# Recognizing a helical face on a bacterial transcriptional regulator

A surface that mixes aromatic rings with charged side chains poses a double problem: a binder must shield the rings from water without leaving buried charges unpartnered. Such was the largely helical site on this target, a two-component transcriptional regulatory protein from Bacteroidota, or possibly one domain of it. The binder was a nanobody. All structures and binding outcomes here were computed, not measured.

Target sequence: MQRKATDTVADSKQFEFKIGRFDLNSKLRFLKLDGGEPSKLSPKENELLRLLALHENDLMPRELALTKIWRDDNYFTSRSMDVYIAKLRKYLKPDPNVEILNIHGEGFRLVINNK

Starting nanobody: DVQLVESGGGSVQAGGSLRLSCAASGRTLSRLMIAWFRQAPGKEREFVVAIDASDGIASYADSVKGRFTISVDNAKDTVYLQMNSLKPEDTAVYYCAAGLPDDDDHPTERYWGLGTQVTVSS

Predicted structure:
């Protein structure tokens, strides 16, 4: 009987996230600040933020997002993601500890500076 | 079922300005993501800027940030690209393109205009 002693199973079915002062419910597409009134995210905004949150503090590759969310990698869809990143930055701006960093040529990283 | 017509191209000396227009028909502009691309002879097509016409949020290529400004007139179903501080490197055919922001029913379908020539002489 052979089995590795440890196998950390990532929660690939996670749909609720704490992002600094925000709570994301990605099944309902609700984003709440400080437990307040939810804002409704569009489908691609929601999926992109969820994917960033799943990779919190790690690289979310551009190709991964295009494949999973846009399902089509062409001139237009490749650049549409940049507009959605700009939208998410605007929505998250109220919490300065939350940032979406551009990892040049590779993708994006959601950083949550908990203090 | 979306038609795009570019206009406003022409010749200008370096440092000059031009304003390009992209008139959309077939669907209300506010339901579209609009982008500008450009292509110089012998070069690959280059991204310039994209904007979601519903909320006016845009993303620019680094090469044009601070010089180009995109704007939307939903009453006229027209997107404008104000190009300032033009350089010879900006010489290209400029294409307007449109797609639906949250619709992937036809992921290979995108709507393109025929392009408008911009020539910047030194």
């Amino acid at each position: 009987m052979q089995r590795k002693a440890t196998d950390t199973v990532a929660d690939s079915k996670q749909f609720e996230f704490k992002i600094g002062r925000f709570d994301l419910n990605s099944k309902l597409r609700f984003l709440k600040l400080d437990g307040g009134e939810p804002s409704k995210l569009s489908p691609k905004e929601n999926e992109l933020l969820r994917l960033l949150a799943l990779h919190e503090n790690d690289l979310m590759p551009r190709e991964l997002a295009l494949t999973k969310i846009w399902r089509d990698d062409n001139y237009f869809t490749s650049r549409s993601m940049d507009v959605y990143i700009a939208k998410l930055r605007k929505y998250l701006k109220p919490d300065p500890n939350v940032e979406i960093l551009n990892i040049h040529g590779e993708g994006f990283r959601l950083v949550i500076n908990n203090k | 079922d979306v038609q795009l017509v570019e206009s406003g191209g022409g010749s200008v000396q370096a440092g000059g300005s031009l304003r390009l227009s992209c008139a959309a028909s077939g669907r209300t502009l506010s339901r579209l993501m609009i982008a500008w691309f450009r292509q110089a002879p012998g070069k690959e097509r280059e991204f310039v800027v994209a904007i979601d016409a519903s909320d006016g949020i845009a993303s620019y290529a680094d090469s044009v940030k601070g010089r180009f400004t995109i704007s939307v007139d939903n009453a006229k179903d027209t997107v404008y690209l104000q190009m300032n501080s033009l350089k010879p490197e900006d010489t290209a055919v400029y294409y307007c393109a449109a797609g639906l922001p949250d619709d992937d029913d036809h992921p290979t379908e995108r709507y393109w205009g025929l392009g408008t020539q911009v020539t910047v002489s030194s």

Numbering is sequential along each chain, not an antibody scheme. Each step changed the parent, the best design up to then. Changed residues belong to the binder, and the residues they contacted belong to the target.

## Step 1: G99Y+P101Y

In CDR3, Gly99 grazed the target's Phe76, and the backbone of Pro101 hydrogen-bonded to Tyr84. The predicted effect of G99Y+P101Y on binding was strongly negative. No reliable pose emerged. Two large rings may have overcrowded the loop, but neither could be blamed alone.

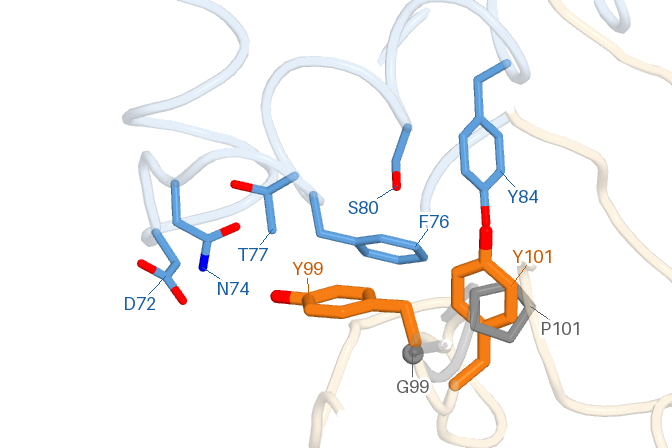
G99Y+P101Y laid onto the parent's pose near Phe76 and Tyr84, with old side chains gray, new ones orange and target residues blue. These views use one predicted model apiece and draw its polar contacts as dashes; the text follows the consensus of the predictions, so the two can differ.

## Step 2: G99Q

The binder was altered by G99Q alone, at the glycine bordering the target's Phe76. Its predicted grip was greatly loosened. With no dependable pose, contacts offered no explanation; this parent's loop may have accommodated a side chain there poorly.

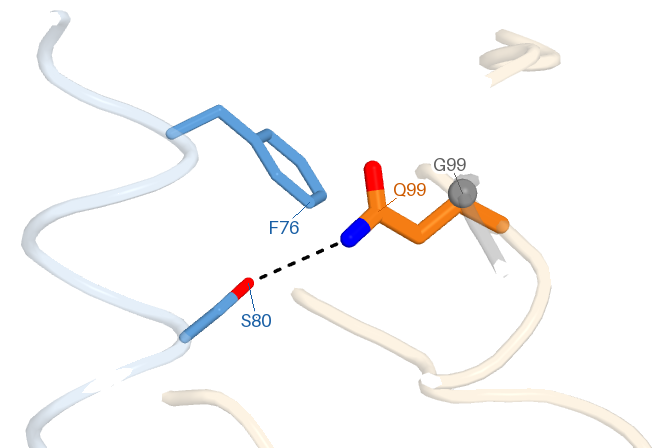
G99Q beside the target's Phe76 and Ser80.

## Step 3: I57L+S59A

In CDR2, Ile57 rested on the target's Ala86 and Lys87, and Ser59 on Asp82 and Val83. Together, the changes decreased predicted affinity. Leu57 traded Ala86 for Lys90, Ala59 kept the serine's partners, and the binder's Ala97 reached Phe76. Either the shifted packing or the missing hydroxyl could have been responsible.

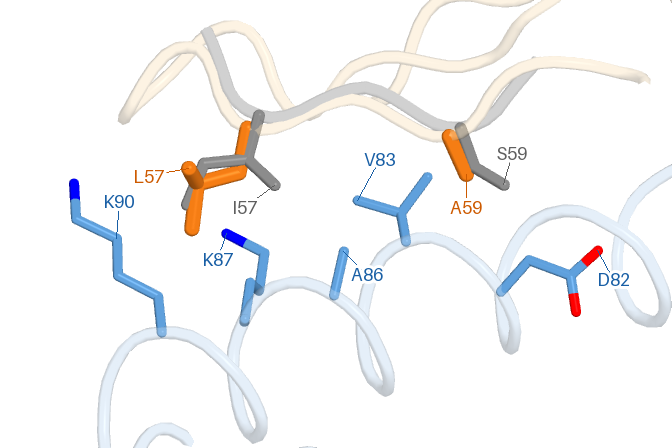
I57L+S59A with the target's Asp82, Val83, Ala86, Lys87 and Lys90.

## Step 4: D102Y+D104L

Asp102 in CDR3 hydrogen-bonded to the target's Ser42, Tyr84 and Lys44 backbone, while Asp104 only brushed Lys44. Relative to the parent, D102Y+D104L was predicted to bind far worse. The model found no convincing pose. Losing the compact carboxylate at 102, which accepts hydrogen bonds from several directions, was a likely cause, though it was not tested separately.

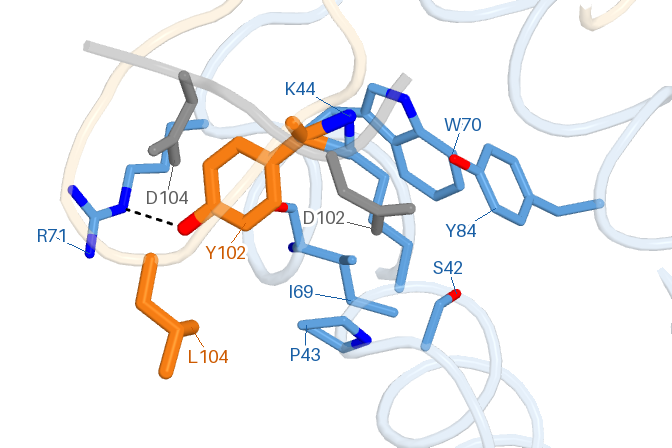
D102Y+D104L near the target's Ser42, Lys44 and Tyr84.

## Step 5: R31S+R110I

Arg31 in CDR1 had no lasting target contact, whereas Arg110 in CDR3 lay against Phe76. With R31S+R110I, the binder was expected to bind better, and this design became the parent. Ser31 remained uninvolved, and Ile110 still met Phe76. A hydrocarbon may have covered that ring at less cost in dehydration, or shedding positive charge may have suited a site bearing several lysines.

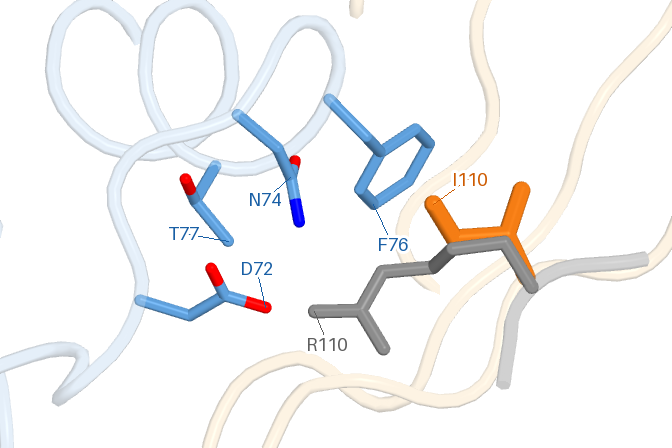
R110I beside the target's Phe76, with Asp72, Asn74 and Thr77.

## Step 6: P101N

In the new parent, Pro101 of CDR3 made only glancing contact with the target's Lys44. The computed effect of P101N on binding was positive, and the change was carried forward. Asn101 hydrogen-bonded to Tyr84, and the binder's Trp112 settled against Tyr75. The new bond may have helped, as may freeing the backbone from proline's ring.

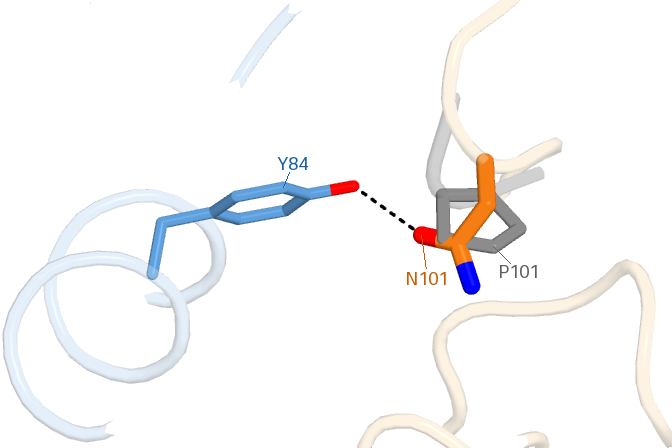
P101N beside the target's Tyr84.

## Step 7: D52N

The binder was altered by D52N in CDR2, where Asp52 lay against the target's Lys87 and formed a salt bridge with it. Its modelled grip was sharply loosened. Asn52 merely skimmed Val83, Tyr84 and Lys87. Since asparagine is nearly the same shape as aspartate, the loss pointed to the missing charge.

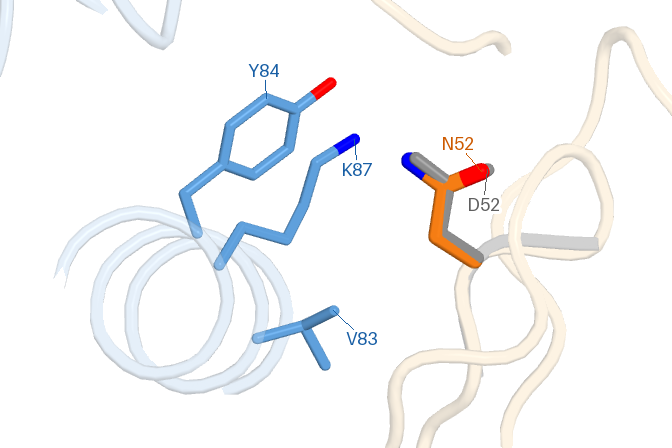
D52N with the target's Val83, Tyr84 and Lys87.

## Step 8: D103Q+D104G

In CDR3, Asp103 lightly touched the target's Lys44, and Asp104 had no steady partner. The D103Q+D104G changes increased predicted affinity and entered the parent. Neither new residue held a contact, and the binder's Asn101 lost its hydrogen bond to Tyr84, so contacts did not explain the gain. Less repulsion within an acidic loop, or glycine's flexibility, might have contributed.

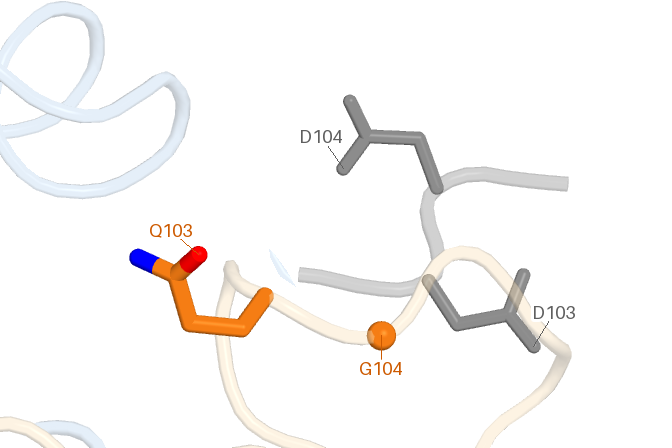
D103Q+D104G, with the old binder laid onto the new pose and no target residue close enough to draw.

## Step 9: M33Y

Met33 in CDR1 nestled among the target's Phe76, Ser80, Val83 and Tyr84. Relative to the parent, M33Y was predicted to bind much worse. Tyr33 hydrogen-bonded to the backbone of Arg79 and Ser80, and the binder's Thr108 reached Phe76, but packing between position 33 and Tyr84 disappeared. The new contacts apparently could not make up for a rigid ring's poorer fit.

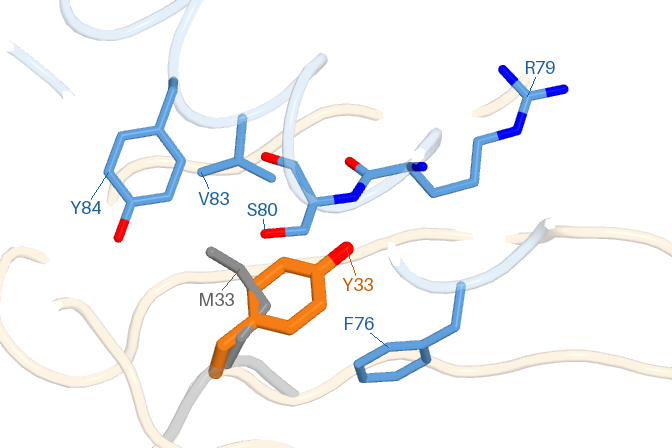
M33Y among the target's Phe76, Arg79, Ser80, Val83 and Tyr84.

## Step 10: T28P+G99Q

Thr28 in CDR1 had no persistent contact, and Gly99 still grazed the target's Phe76. With T28P+G99Q, the binder was expected to bind about equally well, and the parent was retained. Pro28 stayed off the interface, while Gln99 leaned on Phe76. The contrast with step 2 suggested help from either Pro28 or the changes adopted since.

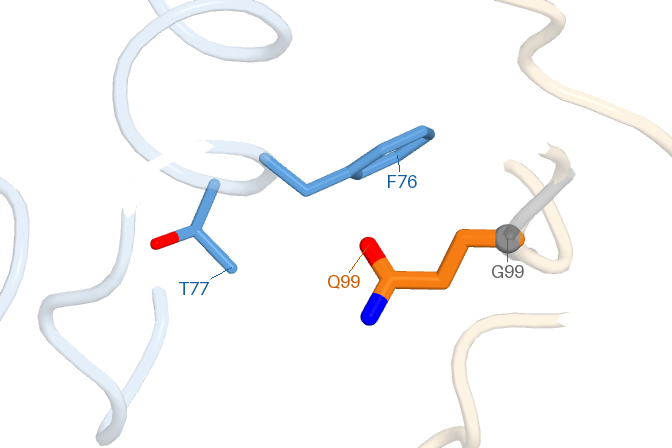
G99Q beside the target's Phe76 and Thr77.

## Step 11: M33F

This step returned to Met33, in its hollow between the target's Phe76, Ser80, Val83 and Tyr84. The predicted effect of M33F on binding was strongly negative. Phe33 gained Arg79 but, like tyrosine, lost Tyr84. The shared result implicated the ring rather than the hydroxyl: methionine's slender, flexible chain probably followed the surface better.

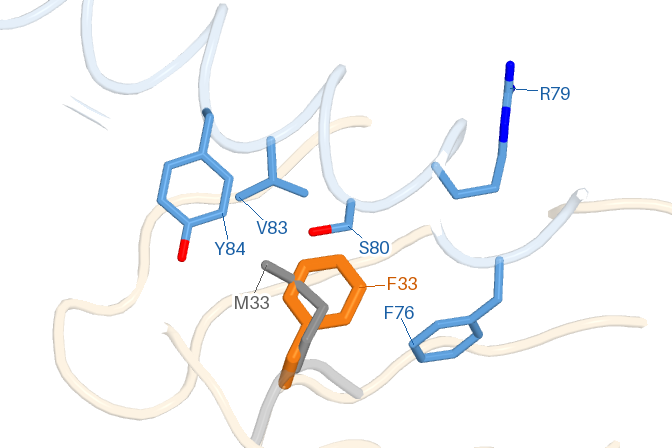
M33F among the target's Phe76, Arg79, Ser80, Val83 and Tyr84.

## Step 12: G99Q

The current parent was altered by G99Q alone, again at the edge of the target's Phe76. Its predicted grip stayed about as it was, and the change was not kept. Gln99 rested on Phe76, and the binder's Pro107 met Arg71, to no evident benefit. Pro28 was therefore unnecessary for tolerating glutamine; the remodelled CDR3 may have made the difference.

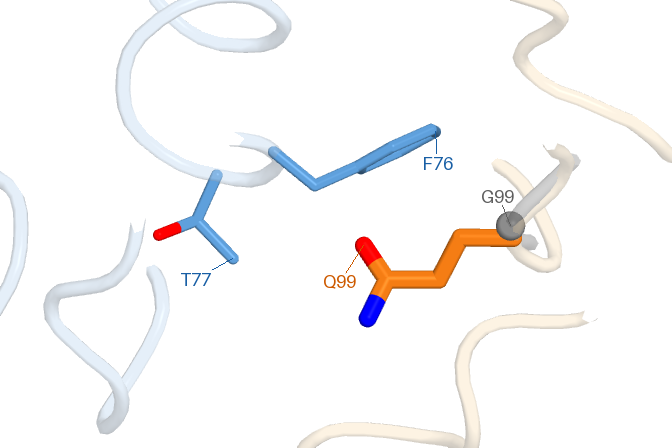
G99Q alone, next to the target's Phe76 and Thr77.

## Step 13: A35Y+D52N

Ala35 in CDR1 sat against the target's Phe76, and Asp52 paired with Lys87. The A35Y+D52N changes greatly decreased computed affinity. Tyr35 contacted Phe76 and Arg79; the binder's Trp112 also reached Phe76, while Met33 lost it. Asn52 again lacked the salt bridge. Because D52N had been so costly alone, the tyrosine's own effect remained unclear.

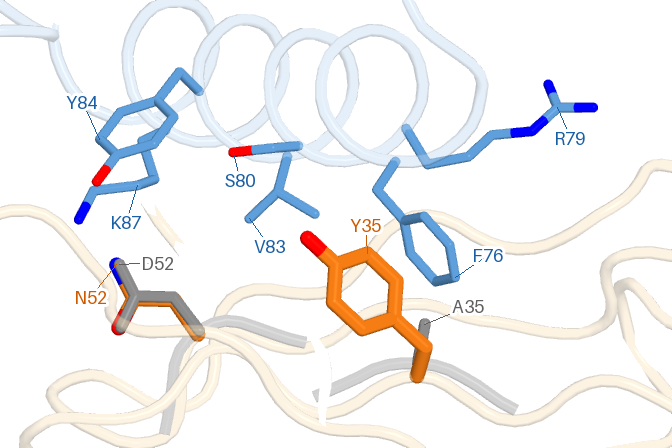
A35Y+D52N with the target's Phe76, Arg79 and Lys87.

## Step 14: Q103D+T108S

In CDR3, Gln103 had no stable partner, and Thr108 brushed the target's Trp70, Asp72 and Thr77. Relative to the parent, Q103D+T108S was predicted to bind about the same and was not adopted. Asp103 regained a faint contact with Lys44, while Ser108 held none. Both positions seemed peripheral, although opposing effects could have cancelled.

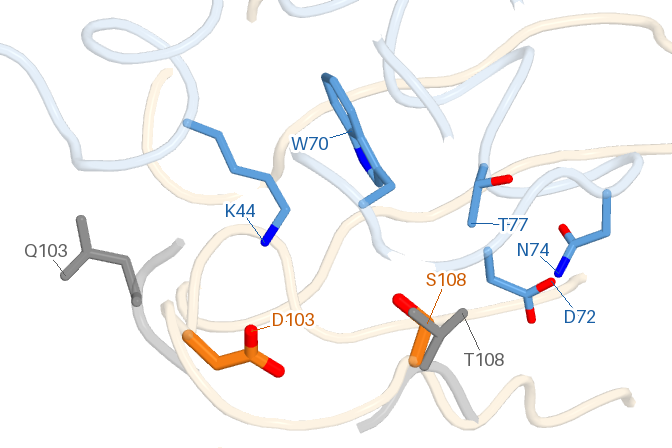
Q103D+T108S near the target's Lys44, Trp70, Asp72 and Thr77.

## Step 15: I57T

Ile57 in CDR2 covered the target's Ala86 and Lys87. With I57T, the binder was expected to bind about equally well, so isoleucine stayed. Thr57 kept both partners, added Val83 and hydrogen-bonded to Lys90. Threonine shares isoleucine's branch near the backbone, which may have preserved the fit, while an exposed hydrogen bond often gains little over one to water.

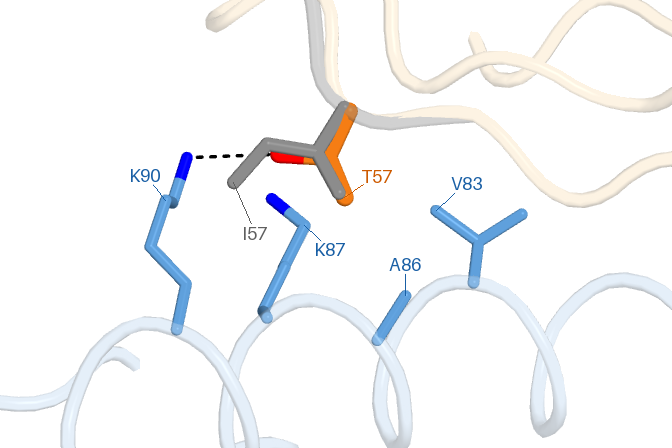
I57T with the target's Val83, Ala86, Lys87 and Lys90.

## Step 16: D52S+A58L

In CDR2, Asp52 held its salt bridge to the target's Lys87, and Ala58 just reached Ala86. The modelled effect of D52S+A58L on binding was strongly negative. Ser52 hydrogen-bonded to Lys87, Leu58 only skimmed Val83 and Ala86, and the binder's Ser59 lost Val83. A neutral hydroxyl seemed a poor substitute for the ion pair, though leucine may have shared the cost.

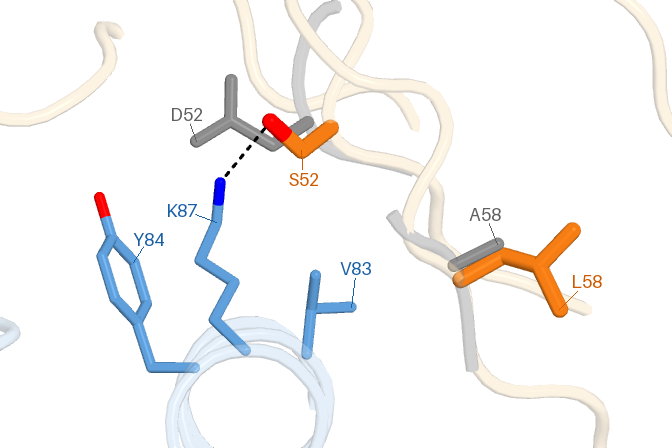
D52S+A58L near the target's Val83, Tyr84 and Lys87.

## Step 17: D52T+G99V

The binder was altered by D52T+G99V, replacing the aspartate paired with the target's Lys87 and the glycine beside Phe76. Its predicted grip was greatly loosened. Thr52 touched and hydrogen-bonded to Lys87, and Val99 met Phe76, which the binder's Met33 no longer contacted. Valine may have intruded, but the result also matched every other design lacking the charge at 52.

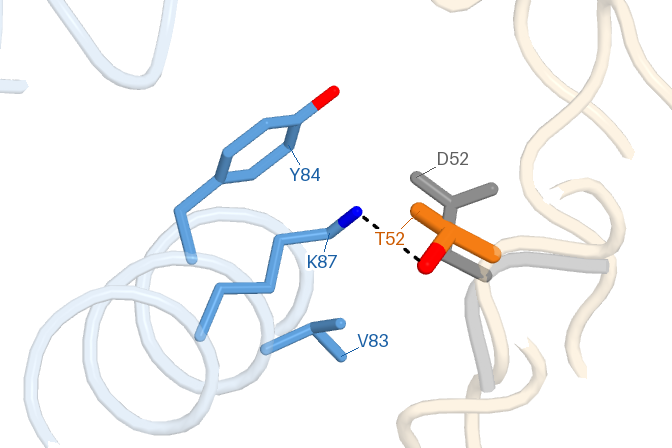
D52T with the target's Val83, Tyr84 and Lys87.

## The resulting design

The best design came from step 8 and carried R31S+P101N+D103Q+D104G+R110I. It was predicted to bind far better than the starting nanobody, with a confidently modelled interface.

Final sequence: DVQLVESGGGSVQAGGSLRLSCAASGRTLSSLMIAWFRQAPGKEREFVVAIDASDGIASYADSVKGRFTISVDNAKDTVYLQMNSLKPEDTAVYYCAAGLNDQGDHPTEIYWGLGTQVTVSS

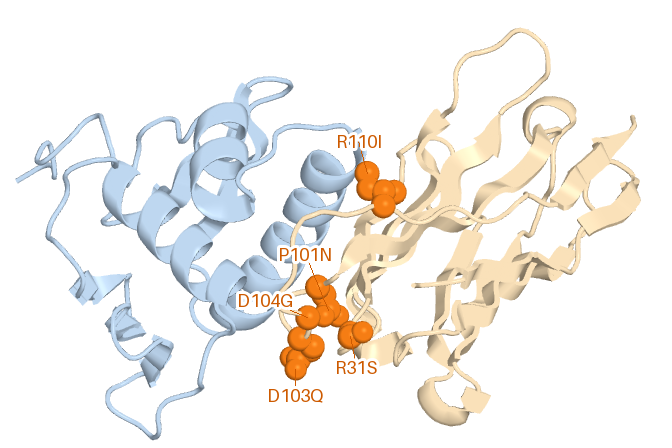
The final complex, with the target pale blue, the binder pale orange and side chains that differ from the start as orange spheres.

## What the target asked of a binder

The predictions favored acidic anchors beside a closely fitted nonpolar patch. The binder's Asp52, supported by Asp55, paired with the target's Lys87, although Asp55 also lay near the like-charged Glu45. In the final model, the binder's Asp102 formed a salt bridge with the target's Lys44 and hydrogen-bonded to Ser42 and Tyr84.

The target's Phe76 was covered by the binder's flexible Met33, small Ala35 and Ala97, and aliphatic Ile110. The framework's Phe37 and Arg45 met the target's Tyr75, and its Phe47 met Arg79, though none was varied. Binder position 57 accepted isoleucine or threonine, and the predictions favored a loop with Asn101 and the Gln103–Gly104 pair.

They disfavored neutral residues at binder position 52, aromatic rings at 33, and the bulky pairs tried at 99 and 101 or at 102 and 104. No side chain tried at 99 improved on glycine. Extra contacts alone were a poor guide to predicted affinity, especially when they came at the expense of charge pairing or fit.